The target was a DUF3601 domain-containing protein from Aquimarina.

Target sequence: MRKITHEQQFNSLQLDTKYHNIWDRGIHLFSINDQNRDFYYSFFYVDLLFVQVIYNKLTGDIITIKSFTDKSKLMFFLKEDFS

Starting nanobody (VHH), numbered sequentially along the chain: EVQLVESGGGLVQAGGSLRLSCAASGFTFSLSNFGWYRQAPGKQRVVVASISFSGSTDYPDSVKGRFTISRDNAKNTVYLQMNSLKPEDTAVYYCAKAFDLVGRFYHWGQGTQVTVSS

Here is the predicted structure of the unmutated complex.
Amino acid sequence: MRKITHEQQFNSLQLDTKYHNIWDRGIHLFSINDQNRDFYYSFFYVDLLFVQVIYNKLTGDIITIKSFTDKSKLMFFLKEDFS
Amino acid sequence: EVQLVESGGGLVQAGGSLRLSCAASGFTFSLSNFGWYRQAPGKQRVVVASISFSGSTDYPDSVKGRFTISRDNAKNTVYLQMNSLKPEDTAVYYCAKAFDLVGRFYHWGQGTQVTVSS
Repeated sequence: MRKITHEQQFNSLQLDTKYHNIWDRGIHLFSINDQNRDFYYSFFYVDLLFVQVIYNKLTGDIITIKSFTDKSKLMFFLKEDFS
Repeated sequence: EVQLVESGGGLVQAGGSLRLSCAASGFTFSLSNFGWYRQAPGKQRVVVASISFSGSTDYPDSVKGRFTISRDNAKNTVYLQMNSLKPEDTAVYYCAKAFDLVGRFYHWGQGTQVTVSS
């Protein structure tokens, strides 16, 4: 396969490159503090993609950065009660 | 455990210079944004320098041209070079690490006292 989607191309980038792209061009949408787990979630819009960043709440280290085009995945996090 | 340990504070005469260091551990230094803050007696803690993971810096007008923040990713250390010090610069200086990309949460060091005599 010589052709990949924009989402797949972003997801294949190194972690520091993903972070740099969000820093340079990202629009912050919202963040969620997961009170039941040790995770903090931030969501961005960058390069026509929704991007989720998951942090370890204790260290601030990035666990993962993933992109998606389906905005219904955002609605899951907006509706979820994390209390 | 996230640790930020400041050093290099002390007593200096007006017009003098000091270099503060912030040794960091317990997290990924190269992807972190940092700042130096200060708190004078009876005043709020305020930012005096910031540096991003990519090396971009920012300063308030009160210290611009006199203070320089820098980072050494190989040594996991953030520095604040303070030149042309004034009595008004007297404060406890804190190193801070931003928790996320929007800077909503900070981890703080213990602080180091800087005293500038006239």

All structures and effects of sequence changes described here were computed predictions, and none was measured.

The first design made the change F99M in the nanobody's CDR3, where the phenylalanine had rested against target residues Y40, N56, K57 and G60. The modelled interaction got stronger, and this design became the reference for the next comparison. Methionine packed against target T59 instead, and the neighbouring binder residue D100 lost its hydrogen bond to target Y40. Since contacts were given up, the gain may have come from a flexible side chain fitting beside this target loop more easily than a rigid ring.

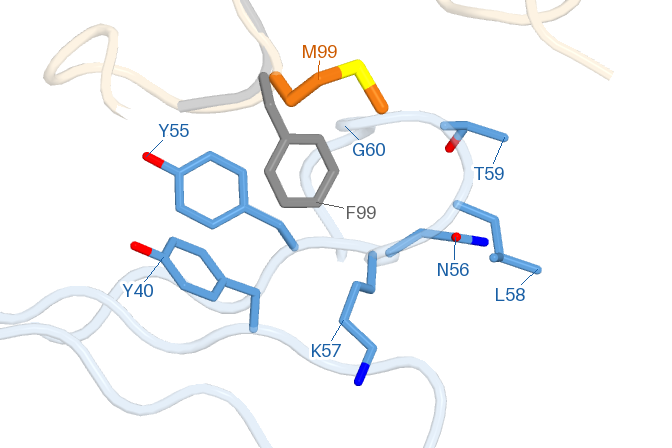
F99M beside target Y40 and Y55 through G60, with the old side chain in gray, the new one in orange and target residues in blue. In every panel, a dashed line is a polar contact in that particular model; the text goes by what most predictions agree on, which may be fewer bonds.

F105M replaced another CDR3 phenylalanine, one that lay against target Y40. Predicted binding was about the same, so the reference kept F105. Methionine also reached Y40, suggesting that a nonpolar side chain could supply this contact without being aromatic.

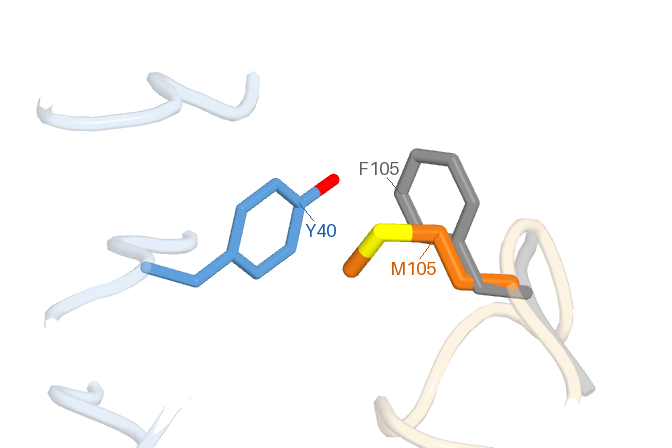
F105M next to target Y40.

In CDR1, S30H changed a serine that had no consistent contact with the target. The modelled interaction was essentially unchanged, and the change was not kept. Histidine only grazed target D16, probably too lightly for the extra bulk to matter.

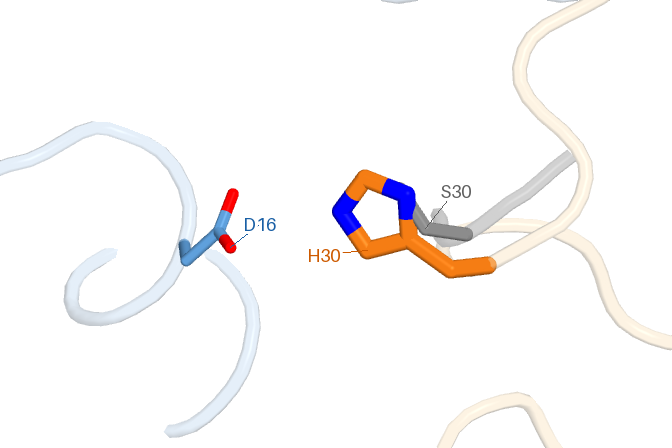
S30H with target D16.

K97L changed the CDR3 lysine that donated a hydrogen bond to the backbone of target T59. This design was predicted to bind far worse than the reference. The nanobody could no longer be placed reliably, so there were no new contacts to interpret. A leucine side chain is shorter and cannot donate a hydrogen bond, which made loss of the link to T59 a plausible cause.

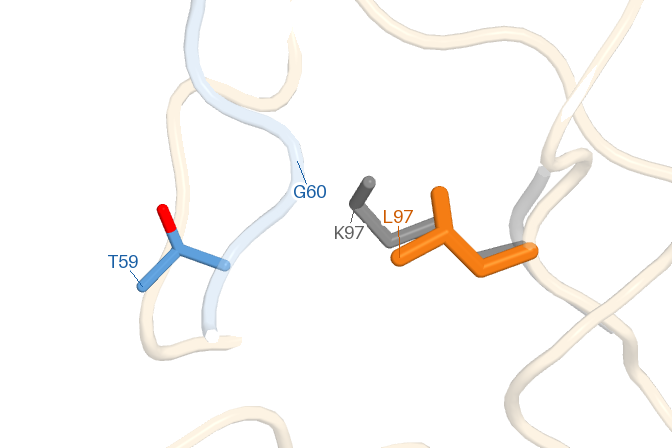
K97L laid onto the earlier design's pose, near target T59 and G60.

S54L/V102T combined changes in two loops. In CDR2, S54 had only brushed target H20 and W23, while V102 in CDR3 had packed against target H28 and F44. Together the changes strengthened the modelled interaction, and both joined F99M in the reference. L54 now packed against H20 and W23, T102 retained H28 but not F44, and binder D100 regained its hydrogen bond to target Y40. Leucine covering two rings on the target helix was a reasonable explanation, but neither change was tested alone, so the credit could not be assigned.

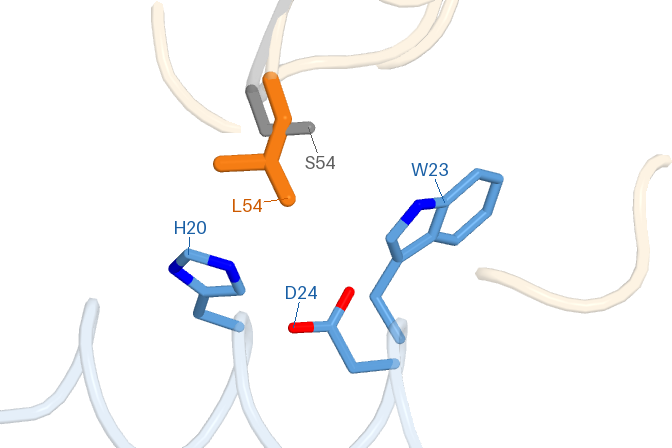
S54L beside target H20, W23 and D24.

L101V shortened a CDR3 leucine that sat among target Y19, I22, W23 and F44. The modelled interaction got weaker, and leucine stayed. Valine still touched the three aromatic residues and made a backbone hydrogen bond to target Y55, but it did not reach I22. Elsewhere, binder L54 lost contact with target W23, and binder D100 lost its hydrogen bond to target Y40. This hydrophobic cluster seemed to need leucine's reach, and filling it less completely may have shifted the neighbouring contacts.

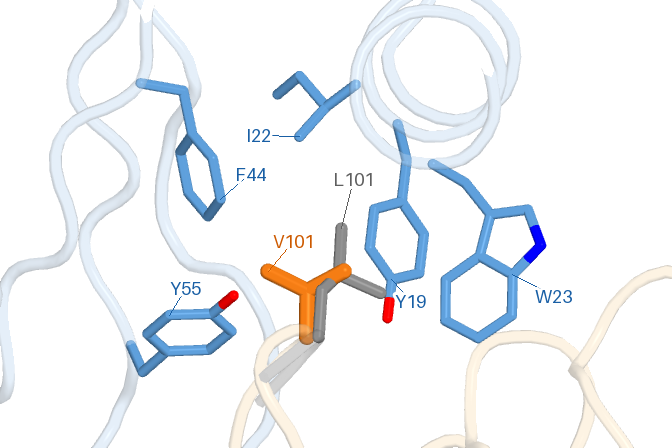
L101V among target Y19, I22, W23, F44 and Y55.

S52G removed the small CDR2 side chain that lay against target W23. Predicted binding was much worse, with no dependable pose, and the reference stood. Glycine both takes away contact surface and gives the backbone more freedom, so it may have loosened the loop that presented binder F53 and L54 to the target helix.

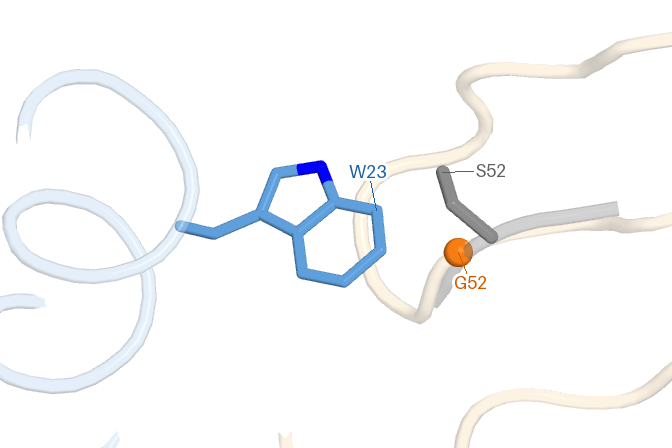
S52G next to target W23.

D100E lengthened an acidic CDR3 side chain by one methylene group. In the reference, the aspartate had hydrogen bonded to target Y40 and S42 and packed against Y40 and Y55. The design was predicted to bind better and became the reference, now carrying S54L/F99M/D100E/V102T. Glutamate kept the packing against both tyrosines but made neither hydrogen bond, while binder T102 gained contact with target F44. The longer side chain may have let CDR3 settle more comfortably on the target's strands. Hydrogen bonds at a protein surface compete with water, so losing them need not cost much.

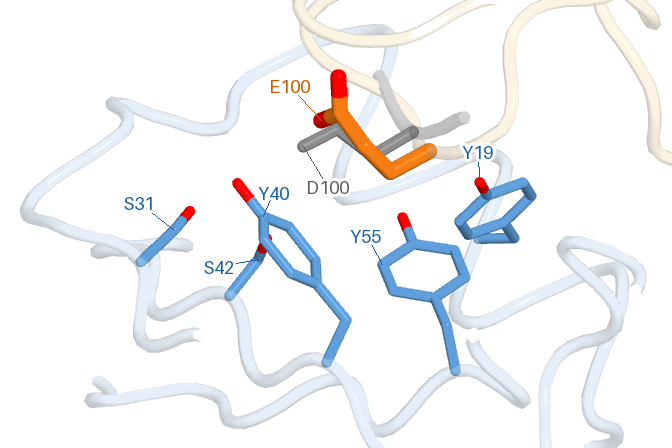
D100E with target Y19, S31, Y40, S42 and Y55.

M99F put the original phenylalanine back in place of the methionine that touched target T59. The modelled interaction became far weaker, so M99 was retained. The ring contacted target Y40, K57 and G60, and binder H107 gained a hydrogen bond to the backbone of target L58, but binder T102 came away from target F44. As in the first comparison, the ring's wider set of contacts was no advantage, perhaps because making room for it displaced the rest of CDR3.

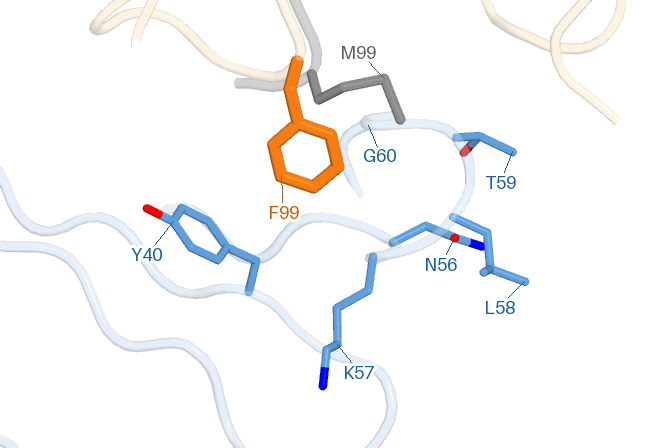
M99F beside target Y40 and N56 through G60.

E100D/T102S trimmed two CDR3 side chains. E100 had lain against target Y40 and Y55, and T102 against target H28 and F44. This pair was predicted to bind much worse and was dropped. Aspartate still touched both tyrosines, but serine made no lasting contact with the target. Threonine's methyl group probably helped it pack against H28 and F44. However, aspartate had already done less well than glutamate at position 100, so the serine could not take all the blame.

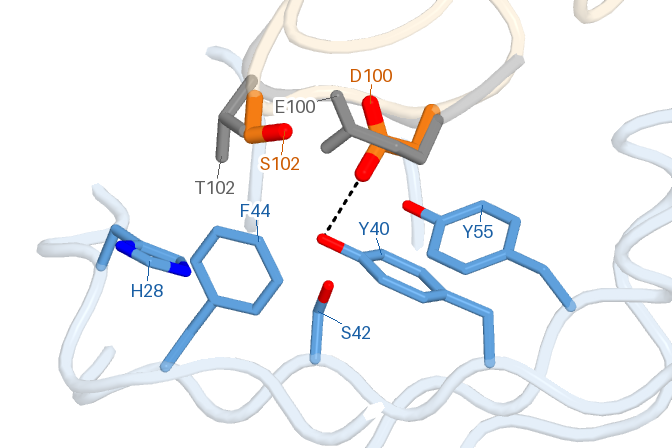
E100D/T102S with target H28, Y40, S42, F44 and Y55.

The next design, M99W/E100D, changed the methionine on target T59 together with the glutamate on target Y40 and Y55. The result was a far weaker modelled interaction, and neither change was kept. Tryptophan spread across target Y40, Y55, K57 and G60, leaving D100 with only Y55. Binder H107 again gained a hydrogen bond to the target L58 backbone, and binder T102 again lost target F44. The resemblance to M99F suggested that an aromatic residue at 99 shifted the loop unfavorably, although the aspartate could also have contributed.

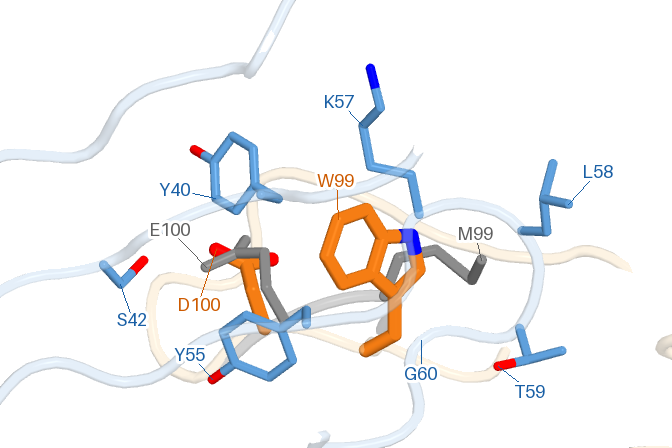
M99W/E100D near target Y40, S42, Y55 and K57 through G60.

N33M changed a CDR1 asparagine that made only glancing contact with target W23 in the reference. Predicted binding worsened sharply, so N33 stayed. Methionine did pack against W23, but binder L54 lost its own contact with that residue. In CDR3, M99 moved from target T59 to G60, and T102 lost target F44. The longer side chain may have competed for a tryptophan that CDR2 already covered, disturbing the fit across the interface.

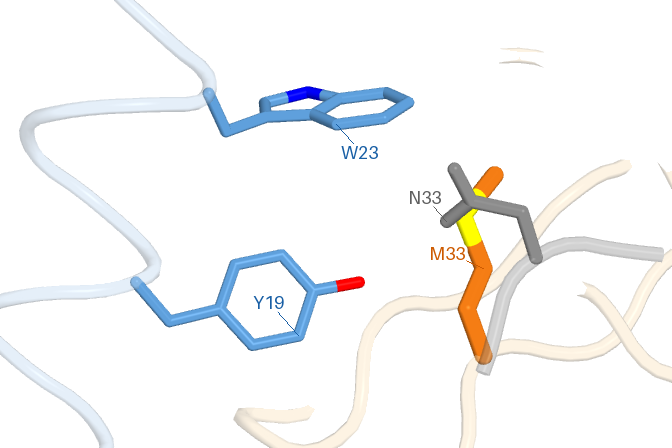
N33M beside target Y19 and W23.

E100Q/L101V altered adjacent CDR3 residues. E100 had packed against target Y40 and Y55, while L101 had contacted target Y19, I22, W23 and F44 and made a backbone hydrogen bond to Y55. Compared with the reference, the design was predicted to bind far worse, and it gave no trustworthy pose. Valine had already been unfavorable alone in an earlier reference. Removing the charge at 100 may have added to that, but its effect was not isolated.

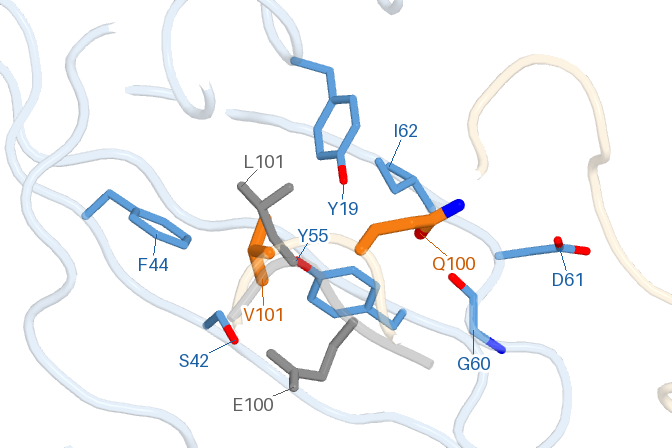
E100Q/L101V with target Y19, S42, F44, Y55 and G60 through I62.

K97P placed proline at the position whose lysine hydrogen bonded to the backbone of target T59. The modelled interaction weakened greatly, and no binding arrangement could be assigned with confidence. Proline might have distorted the start of CDR3, but leucine had also fared badly here. The simplest inference covering both was that lysine's long, positively charged, hydrogen-bonding side chain mattered.

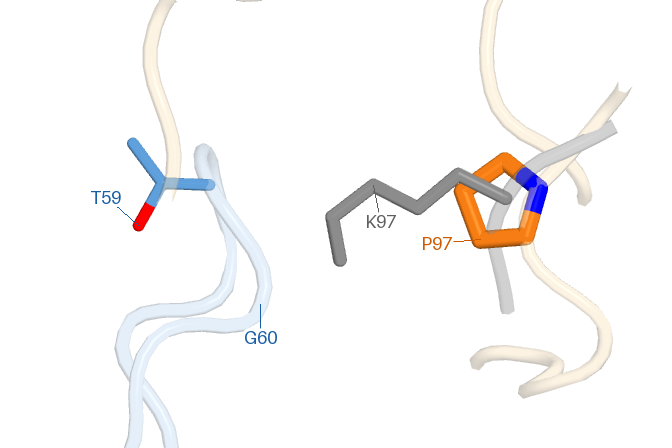
K97P laid onto the earlier design's pose, with target T59 and G60.

L31I/R104F paired a change in CDR1, where L31 rested against target D16, with one in CDR3, where R104 lightly touched target Y40. Much worse predicted binding left the reference as it was. The pose was too uncertain for contacts to explain the result. Isoleucine's branching near the backbone or the exchange of a charged arginine for an aromatic ring could each have been responsible.

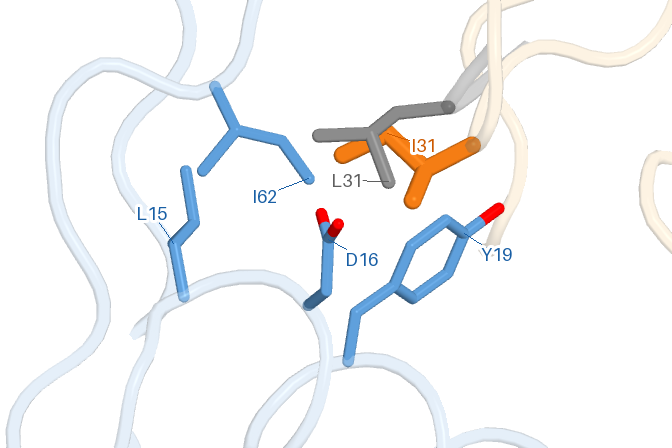
L31I among target L15, D16, Y19 and I62.

F53V changed the CDR2 phenylalanine that lay against target Y19, H20 and W23. The modelled interaction got far weaker, and the nanobody had no reliable placement on the target. Valine is hydrophobic too, but it probably lacked the reach and broad, flat face needed to span those rings on the helix.

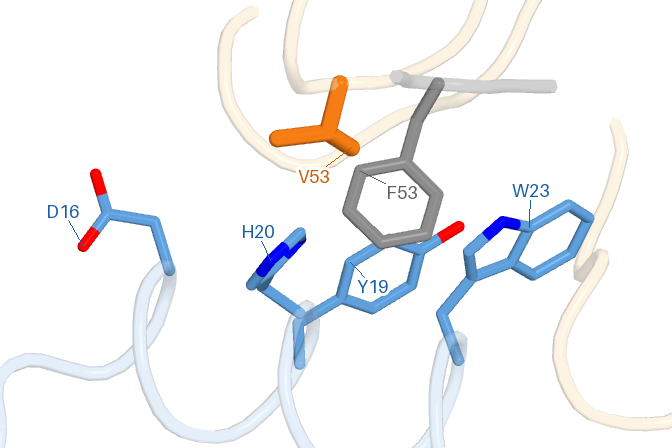
F53V beside target D16, Y19, H20 and W23.

The best design overall was the reference carrying S54L/F99M/D100E/V102T. It was predicted to bind far better than the starting nanobody, although confidence in its modelled interface was only moderate.

Final sequence: EVQLVESGGGLVQAGGSLRLSCAASGFTFSLSNFGWYRQAPGKQRVVVASISFLGSTDYPDSVKGRFTISRDNAKNTVYLQMNSLKPEDTAVYYCAKAMELTGRFYHWGQGTQVTVSS

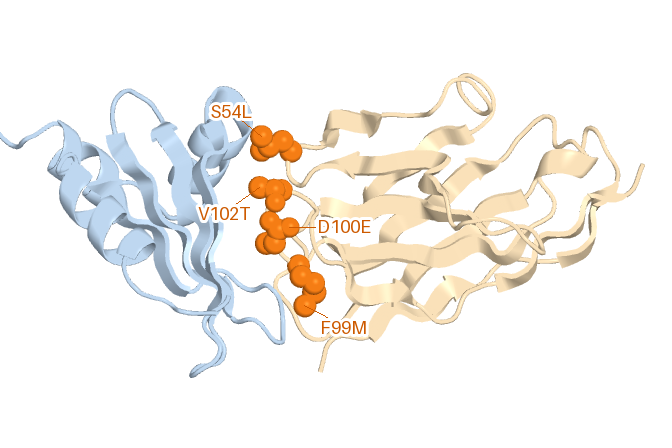
The whole final complex, with the target in pale blue, the binder in pale orange and the side chains that differ from the start as orange spheres.

Taken together, the predictions favored a binder that covered the target's aromatic helix face at Y19, H20 and W23 with well-fitted hydrophobic side chains. In CDR2, that meant a large ring at 53, serine rather than glycine at 52, and leucine at 54, which was tested only together with threonine at 102. In CDR3, leucine at 101 had the length to reach target I22 as well as Y19, W23 and F44.

On the target's strands, the predictions preferred glutamate to aspartate at binder position 100, against Y40 and Y55, with binder T102 covering H28 and F44. At the target loop, they favored lysine at 97 for its hydrogen bond to the T59 backbone and a flexible methionine at 99. Binder V2 and T28 also contacted this loop but were never varied. Binder position 105 accepted methionine and position 30 accepted histidine, with no predicted gain.

The changes to avoid, by these predictions, were aromatic rings at 99, valine at 53 or 101, glycine at 52, methionine at 33, loss of the lysine at 97, and the pairs E100D/T102S and L31I/R104F. Extra contacts at one residue were a poor guide on their own, since several designs gained them while losing packing elsewhere and were predicted to bind worse.